Q: The target is an HTH iclR-type domain-containing protein from Pseudomonadota: MLEFEPTISQRRRFGLFLLSAYRELRNVYPGGFESFLVATCAAMGNRHTGKPVNVSSIAAMTGIPRPTVIRKLHLLEEIGLASRSETRHGTMVSMSAESWDHVRPHVARLLELETELHTVSEN

The starting nanobody, numbered sequentially along its chain, is: QVQLQESGGGLVQPGGSLRLSCAASGTISSNRLMGWYRQAPGKERELVASIAGGVYTSYAESVEGRFTISRDNVKNTLYLQMNSLKPEDTAMYYCRDFKTKSWGQGTQVTVSS

Folding the sequences together gives this model.
Amino acid sequence: MLEFEPTISQRRRFGLFLLSAYRELRNVYPGGFESFLVATCAAMGNRHTGKPVNVSSIAAMTGIPRPTVIRKLHLLEEIGLASRSETRHGTMVSMSAESWDHVRPHVARLLELETELHTVSEN
Amino acid sequence: QVQLQESGGGLVQPGGSLRLSCAASGTISSNRLMGWYRQAPGKERELVASIAGGVYTSYAESVEGRFTISRDNVKNTLYLQMNSLKPEDTAMYYCRDFKTKSWGQGTQVTVSS
């Protein structure tokens, strides 16, 4: 059964991680945090299956309105990490495998923080 | 097509500094993601630093705080300022344009203890 009221420790841990994730990830790509979310969603599909992900699926999964997803994709294309193509299944998005090289240090710092926060909060 | 030419490598003592340059032939958008990789003998090529749009940077943990990537859009040149050099930084350093996936020829950095 989930608690109705999180503890002070739980709220502090969640808040610190959320603020740190935003601060770390808002500057990974042009277009802020939403560009990171769009890129991550597209890369998750490409990386696992090797198949492009359609724009409508990105919008649904991220909660970002489709016109905004398209604008973020334009920014990602300008830096050379994303491509789009029109197919009978809609507008499909592919992310370069090299995008992970750019992202990896930011993710590593957040994973270290997550581990540290859980260790301290266990008290 | 973009061609990349690295320069600025050399032999330096531990604690020293070097500035690497990467000149690009052809037109490269100021927003383009570019980076520096390095490869030590017997090891895989690894990303050292990358930059897009002048401010969207990433650094490998091993160089954070010591290296600074920057770009001069007027000269169409990418830089890597390397300070507090260590023997572990000894490697061939390569410039990369992520969109065209072009590599430069490399410039050797040797930090001798």

A: All structures and binding effects here are computed, not measured.

Q: Do L to I at position 33 and S to D at position 58 raise, lower or preserve predicted binding?

A: They lower predicted binding sharply, leaving no reliable pose. Binder L33, in CDR1, rests against target I79, L81 and H102, while binder S58, in CDR2, hydrogen-bonds to target H102 and H106. Either the new branching or the new charge could be responsible.

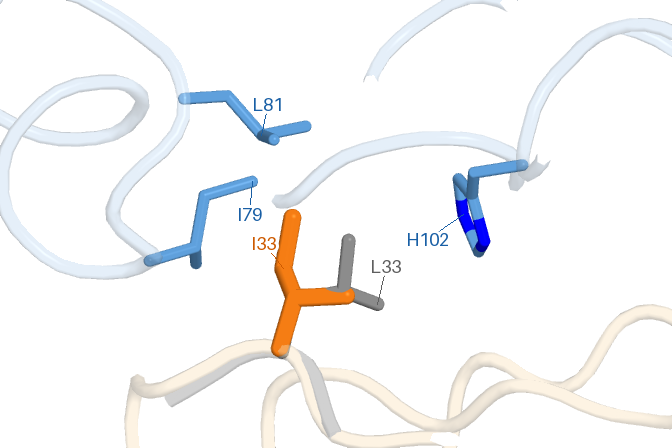
Position 33, L to I, overlaid on the earlier pose by target I79, L81 and H102, with the old side chain gray, the new orange and the target blue. Each close-up shows one of several predicted models, with close polar atoms joined by dashes; the text counts only contacts that most of the models share.

Q: Would you expect Y to I at position 56 and Y to V at position 59 to help?

A: No, they should hinder engagement. Binder Y56 lies along the target's N27 to P30 loop, where isoleucine finds no lasting contact. Position 59 only grazes the target either way, so losing the ring at 56 is the likelier cause.

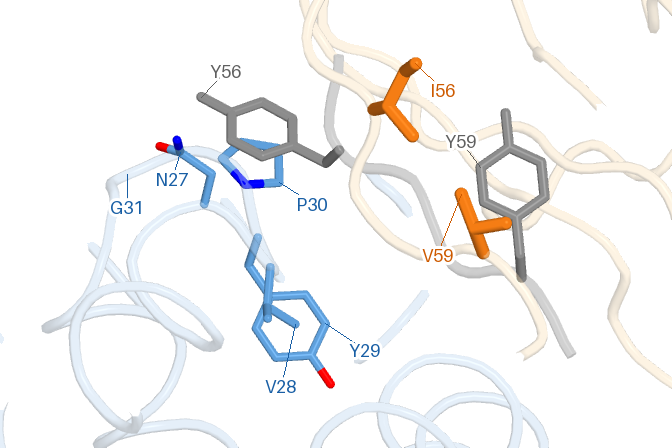
Y to I at 56 and Y to V at 59, with target N27 to G31.

Q: How does Y to R at position 56 alone compare with the best design so far?

A: It outperforms it in predicted affinity and is carried forward. Arginine trades broad loop packing for a salt bridge and hydrogen bond to target E24, plus a backbone bond with target N27. Binder V55 takes over packing against target V28 and P30. These gains seem to outweigh the like charge of nearby target R109.

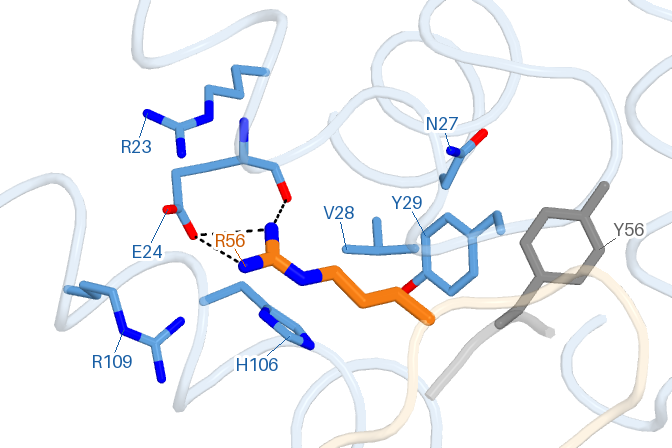
Y to R at 56, with target E24, N27, H106 and R109.

Q: Is R to N at position 32 likely to hurt the interaction?

A: Yes, badly: the prediction no longer settles on a pose. Binder R32, in CDR1, has no persistent contact with the target, so the contacts do not explain this.

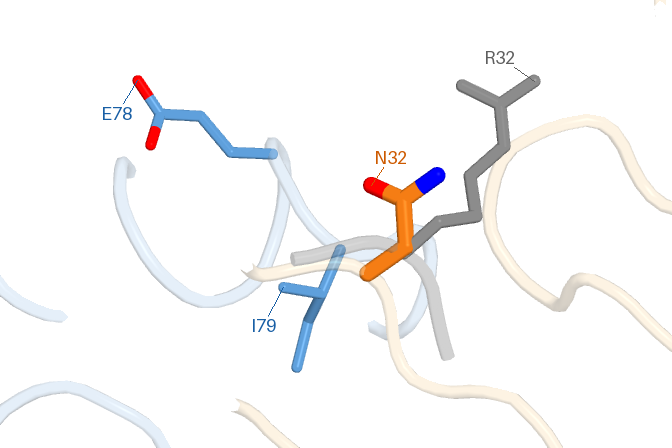
R to N at 32, with target E78 and I79.

Q: N to E at position 31: good idea or bad idea for binding?

A: Bad idea; predicted binding drops steeply. Both side chains only brush target I79. Elsewhere, binder V55 leaves target V28 and P30, and binder R56 loses its bond to the backbone of target E24, though the link to this replacement is unclear.

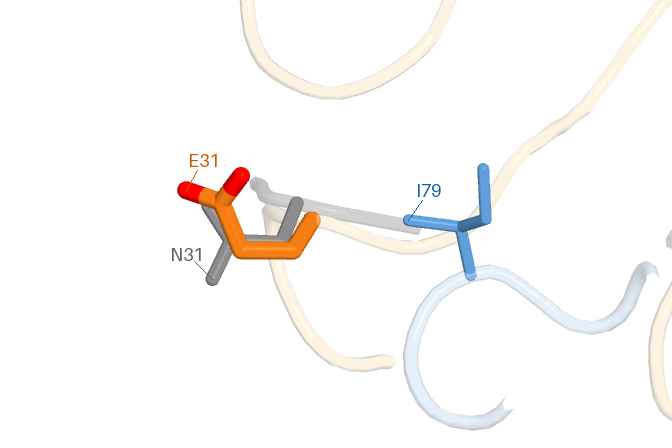
N to E at 31, with target I79.

Q: Would L to K at position 33 with R to K at position 56 raise or lower predicted binding?

A: Lower it greatly, most likely, as no dependable pose emerges. Lysine keeps the positive charge at 56, but at 33 it puts a charge where leucine meets target L81 and H102. That looks the more disruptive replacement.

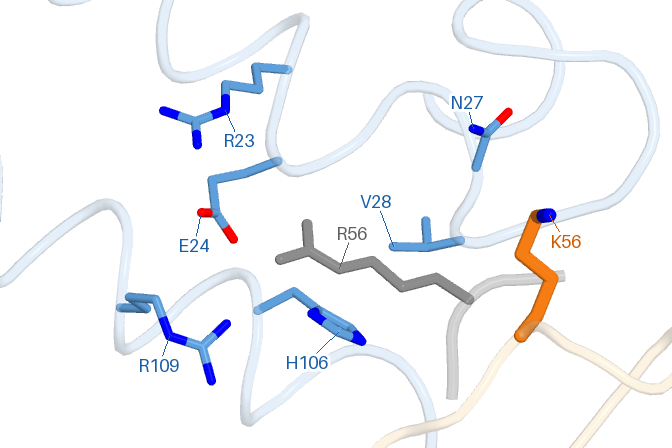
R to K at 56, overlaid on the earlier pose by target E24, N27 and H106.

Q: What do F to W at position 98 and K to Y at position 99 do to binding?

A: They lower it severely in the prediction, with no convincing pose. In the binder's CDR3, F98 leans on target E98, and K99 touches target G80 and bonds to the backbone of target E77. Two bulkier rings may not fit there.

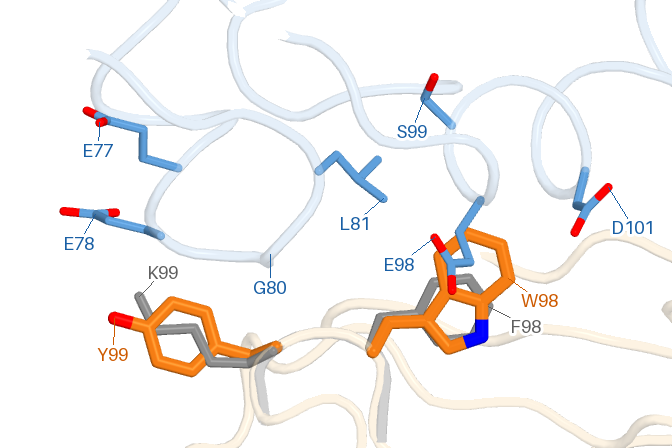
F to W at 98 and K to Y at 99, overlaid on the earlier pose by target E77, G80 and E98.

Q: Should R to S at position 56 help the binder engage?

A: No, it should hinder engagement considerably. Serine bonds to the backbone of target N27 and V28 but loses the salt bridge to target E24, and binder V55 slips off the loop. Together with the isoleucine mutant, this suggests position 56 needs reach.

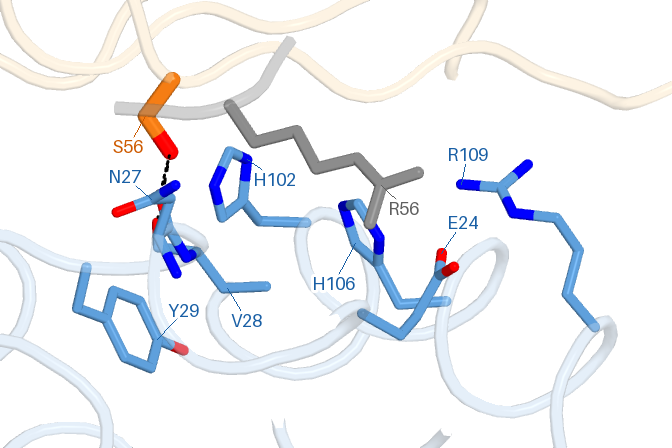
R to S at 56, with target E24, N27 and V28.

Q: How does the mutant with G to Y at position 54 and R to K at position 56 compare?

A: It closely matches the best design so far in predicted affinity, so R56 and G54 stay. Lysine retains the salt bridge to target E24 and the backbone bond with target N27, while binder Y54 makes no lasting contact. This points to lysine at 33 as the trouble in the earlier pair.

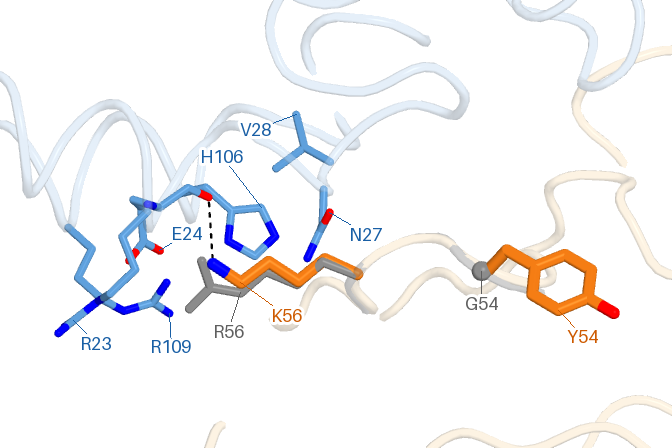
R to K at 56 and G to Y at 54, with target E24, N27, V28 and H106.

Q: Is S to Y at position 58 likely to hurt?

A: Yes, it likely hurts a great deal, and no reliable pose remains. Binder S58 sits tight against target H102, hydrogen-bonding to it and to target H106. A large ring probably has no room against this helix.

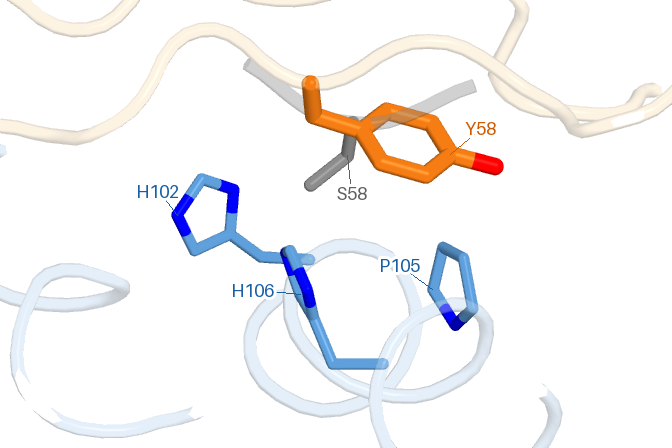
S to Y at 58, with target H102, P105 and H106.

Q: L to P at position 33 with S to K at position 50: good or bad for binding?

A: Bad; predicted binding plunges and the pose becomes uncertain. Binder L33 packs against target H102, and binder S50, in CDR2, hydrogen-bonds to it. Proline could distort the backbone, or lysine could crowd the histidine.

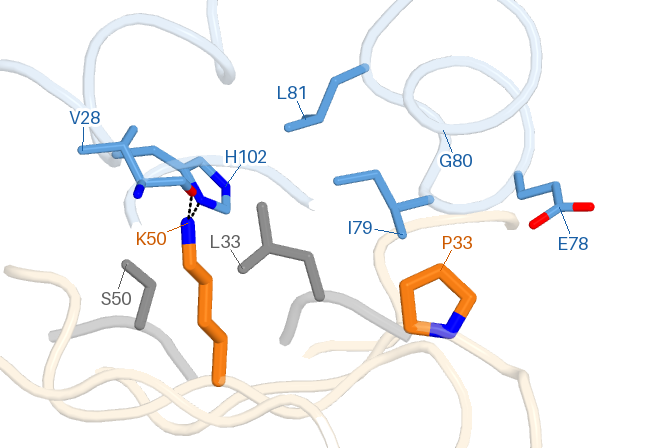
L to P at 33 and S to K at 50, with target I79, L81 and H102.

Q: Would N to E at position 31 with F to I at position 98 raise or lower modelled binding?

A: Lower it a long way, most likely, with no trustworthy pose. Binder F98 gives up the ring that rests on target E98, but glutamate at 31 already fares poorly alone, so the isoleucine's share is unknown.

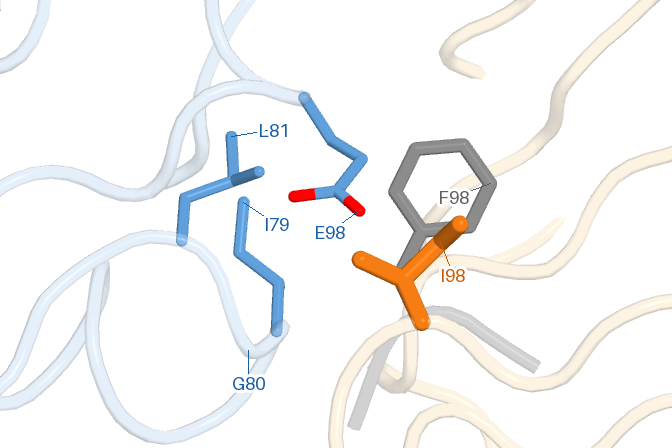
F to I at 98, with target L81 and E98.

Q: Are S to H at position 50 and V to S at position 55 expected to raise, lower or preserve binding?

A: They lower computed binding greatly, and no clear pose forms. Histidine may be too large for the spot where binder S50 bonds to target H102. Serine also removes the nonpolar surface that binder V55 offers target V28 and P30.

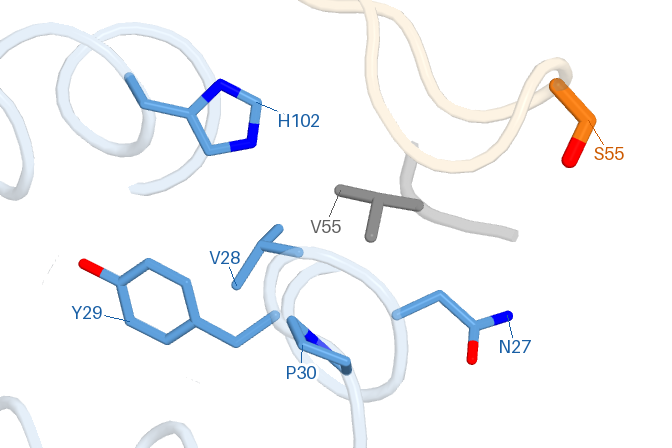
V to S at 55, overlaid on the earlier pose by target V28 and P30.

Q: Would you expect N to F at position 31 and Y to L at position 59 to help?

A: No, they should hinder engagement markedly. Before and after, these positions only skim target I79 and P105, respectively. Binder V55 and R56 lose the same contacts as with glutamate at 31, but nothing local explains the drop.

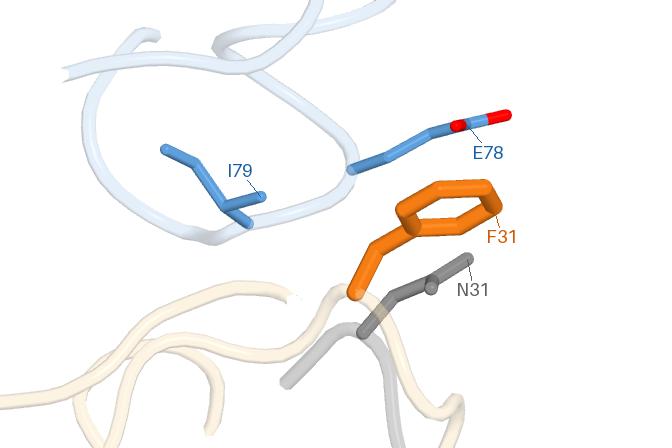
N to F at 31, with target E78 and I79.

Q: How does the mutant with L to R at position 33 and S to I at position 50 compare?

A: Its predicted affinity falls far short, without a credible pose. Arginine brings bulk and charge beside target L81, and isoleucine cannot make the hydrogen bond from binder S50 to target H102. Either could be enough.

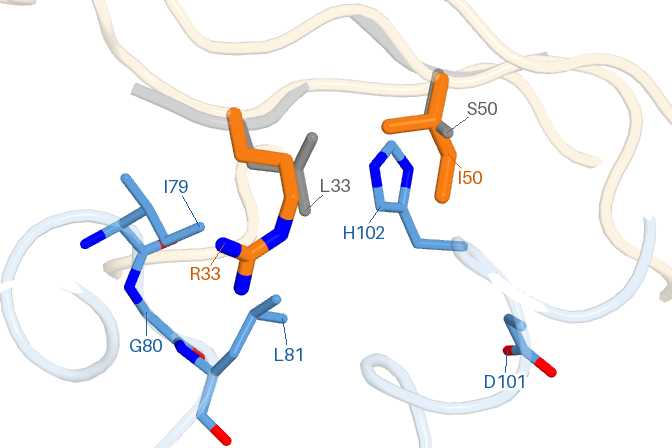
L to R at 33 and S to I at 50, overlaid on the earlier pose by target L81 and H102.

Q: Are V to G at position 55 and R to Y at position 56 likely to hurt?

A: Yes, heavily; the model finds no firm pose. Glycine strips away the packing against target V28 and P30, and tyrosine gives up the salt bridge to target E24. Since the starting design holds a pose with Y56, glycine is the stronger suspect, perhaps by loosening CDR2.

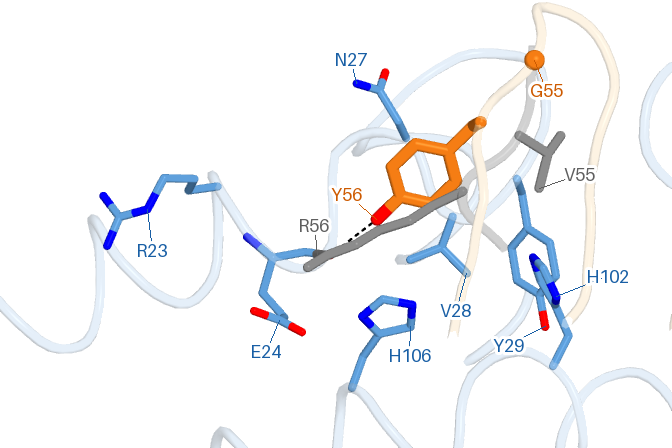
R to Y at 56 and V to G at 55, with target E24, N27 and V28.

Q: L to A at position 33 with R to K at position 96: good or bad for binding?

A: Good; predicted affinity rises, and both replacements are kept. Binder A33 packs against target I79 and L81 and restores the starting design's backbone hydrogen bond with I79, while binder A52 now meets target H102. In CDR3, binder K96 keeps the salt bridge to target E98 and adds packing. The smaller alanine may allow closer seating, though neither replacement is tested alone. Binder R56 shifts from target E24 onto the N27 to P30 loop and binder V55 lets go of it, so such losses need not be harmful.

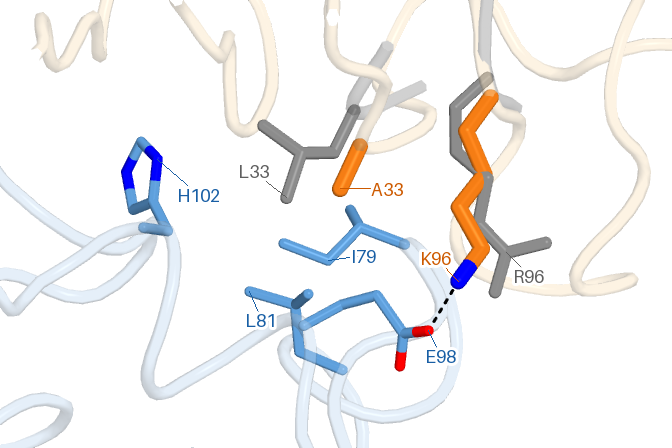
L to A at 33 and R to K at 96, with target I79, L81, E98 and H102.

Q: Would R to N at position 32 with R to Y at position 56 raise or lower predicted binding?

A: Raise it, most likely, making this the best design so far. With arginine no longer paired to target E24, tyrosine covers the same N27 to P30 stretch, which may suit a flat ring. Binder N32 only grazes target E78 and I79, and binder K99 gains a bond to the backbone of target E78. Both replacements appear in failed mutants earlier, so their effects seem to depend on context.

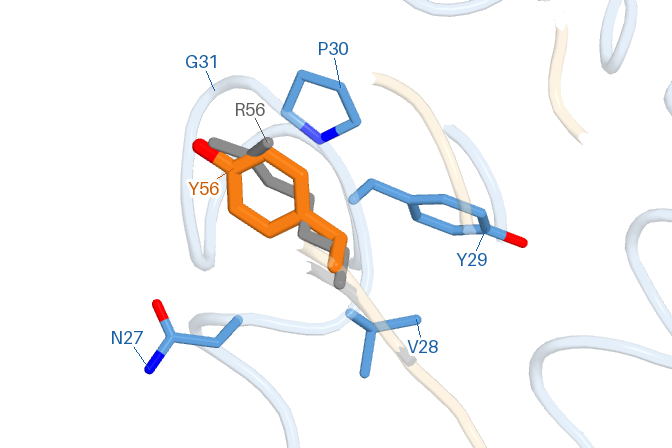
R to Y at 56, with target N27 to G31.

Q: What do S to D at position 58 and Y to H at position 59 do to binding?

A: They lower predicted binding sharply, leaving no reliable pose, and are not kept. Binder Y59 scarcely reaches target P105 and R109, whereas binder S58 bonds to the backbone of target H102. Aspartate cannot normally donate that bond, making it the likelier cause.

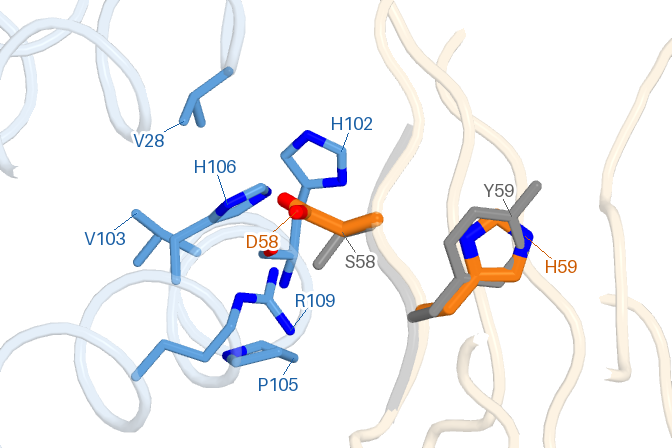
S to D at 58 and Y to H at 59, overlaid on the earlier pose by target H102, P105, H106 and R109.

Q: Which design is best overall?

A: The one with N32, A33 and K96, and with tyrosine back at 56. It is predicted to bind far better than the start, with a confidently modelled interface.

Its sequence is: QVQLQESGGGLVQPGGSLRLSCAASGTISSNNAMGWYRQAPGKERELVASIAGGVYTSYAESVEGRFTISRDNVKNTLYLQMNSLKPEDTAMYYCKDFKTKSWGQGTQVTVSS

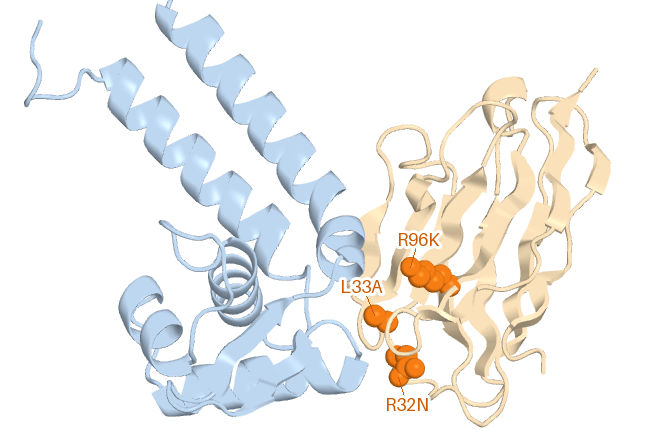
The final complex, target pale blue and binder pale orange, with side chains that differ from the start as orange spheres.

Q: What does this target want from a binder?

A: The predictions favor small residues around target H102: serines at binder positions 50 and 58 for hydrogen bonds, and alanine at 52. At binder position 33 they favor a nonpolar residue against target I79 and L81, with alanine in the best design. Binder position 56 needs reach, either tyrosine along the target's N27 to P30 loop or arginine or lysine toward target E24.

Target E98 is met by binder K96, K101 and the ring of F98, while binder K99 bonds to the nearby backbone of target E78. The binder's framework contributes too, with Y37 and L47 on target D101 and E64 paired with target R109.

The predictions disfavor tyrosine at binder position 58, serine at 56 and glutamate at 31. On the weaker evidence of paired replacements, also avoid aspartate at 58, isoleucine at 56, larger residues at 50, glycine or serine at 55, and charge or proline at 33.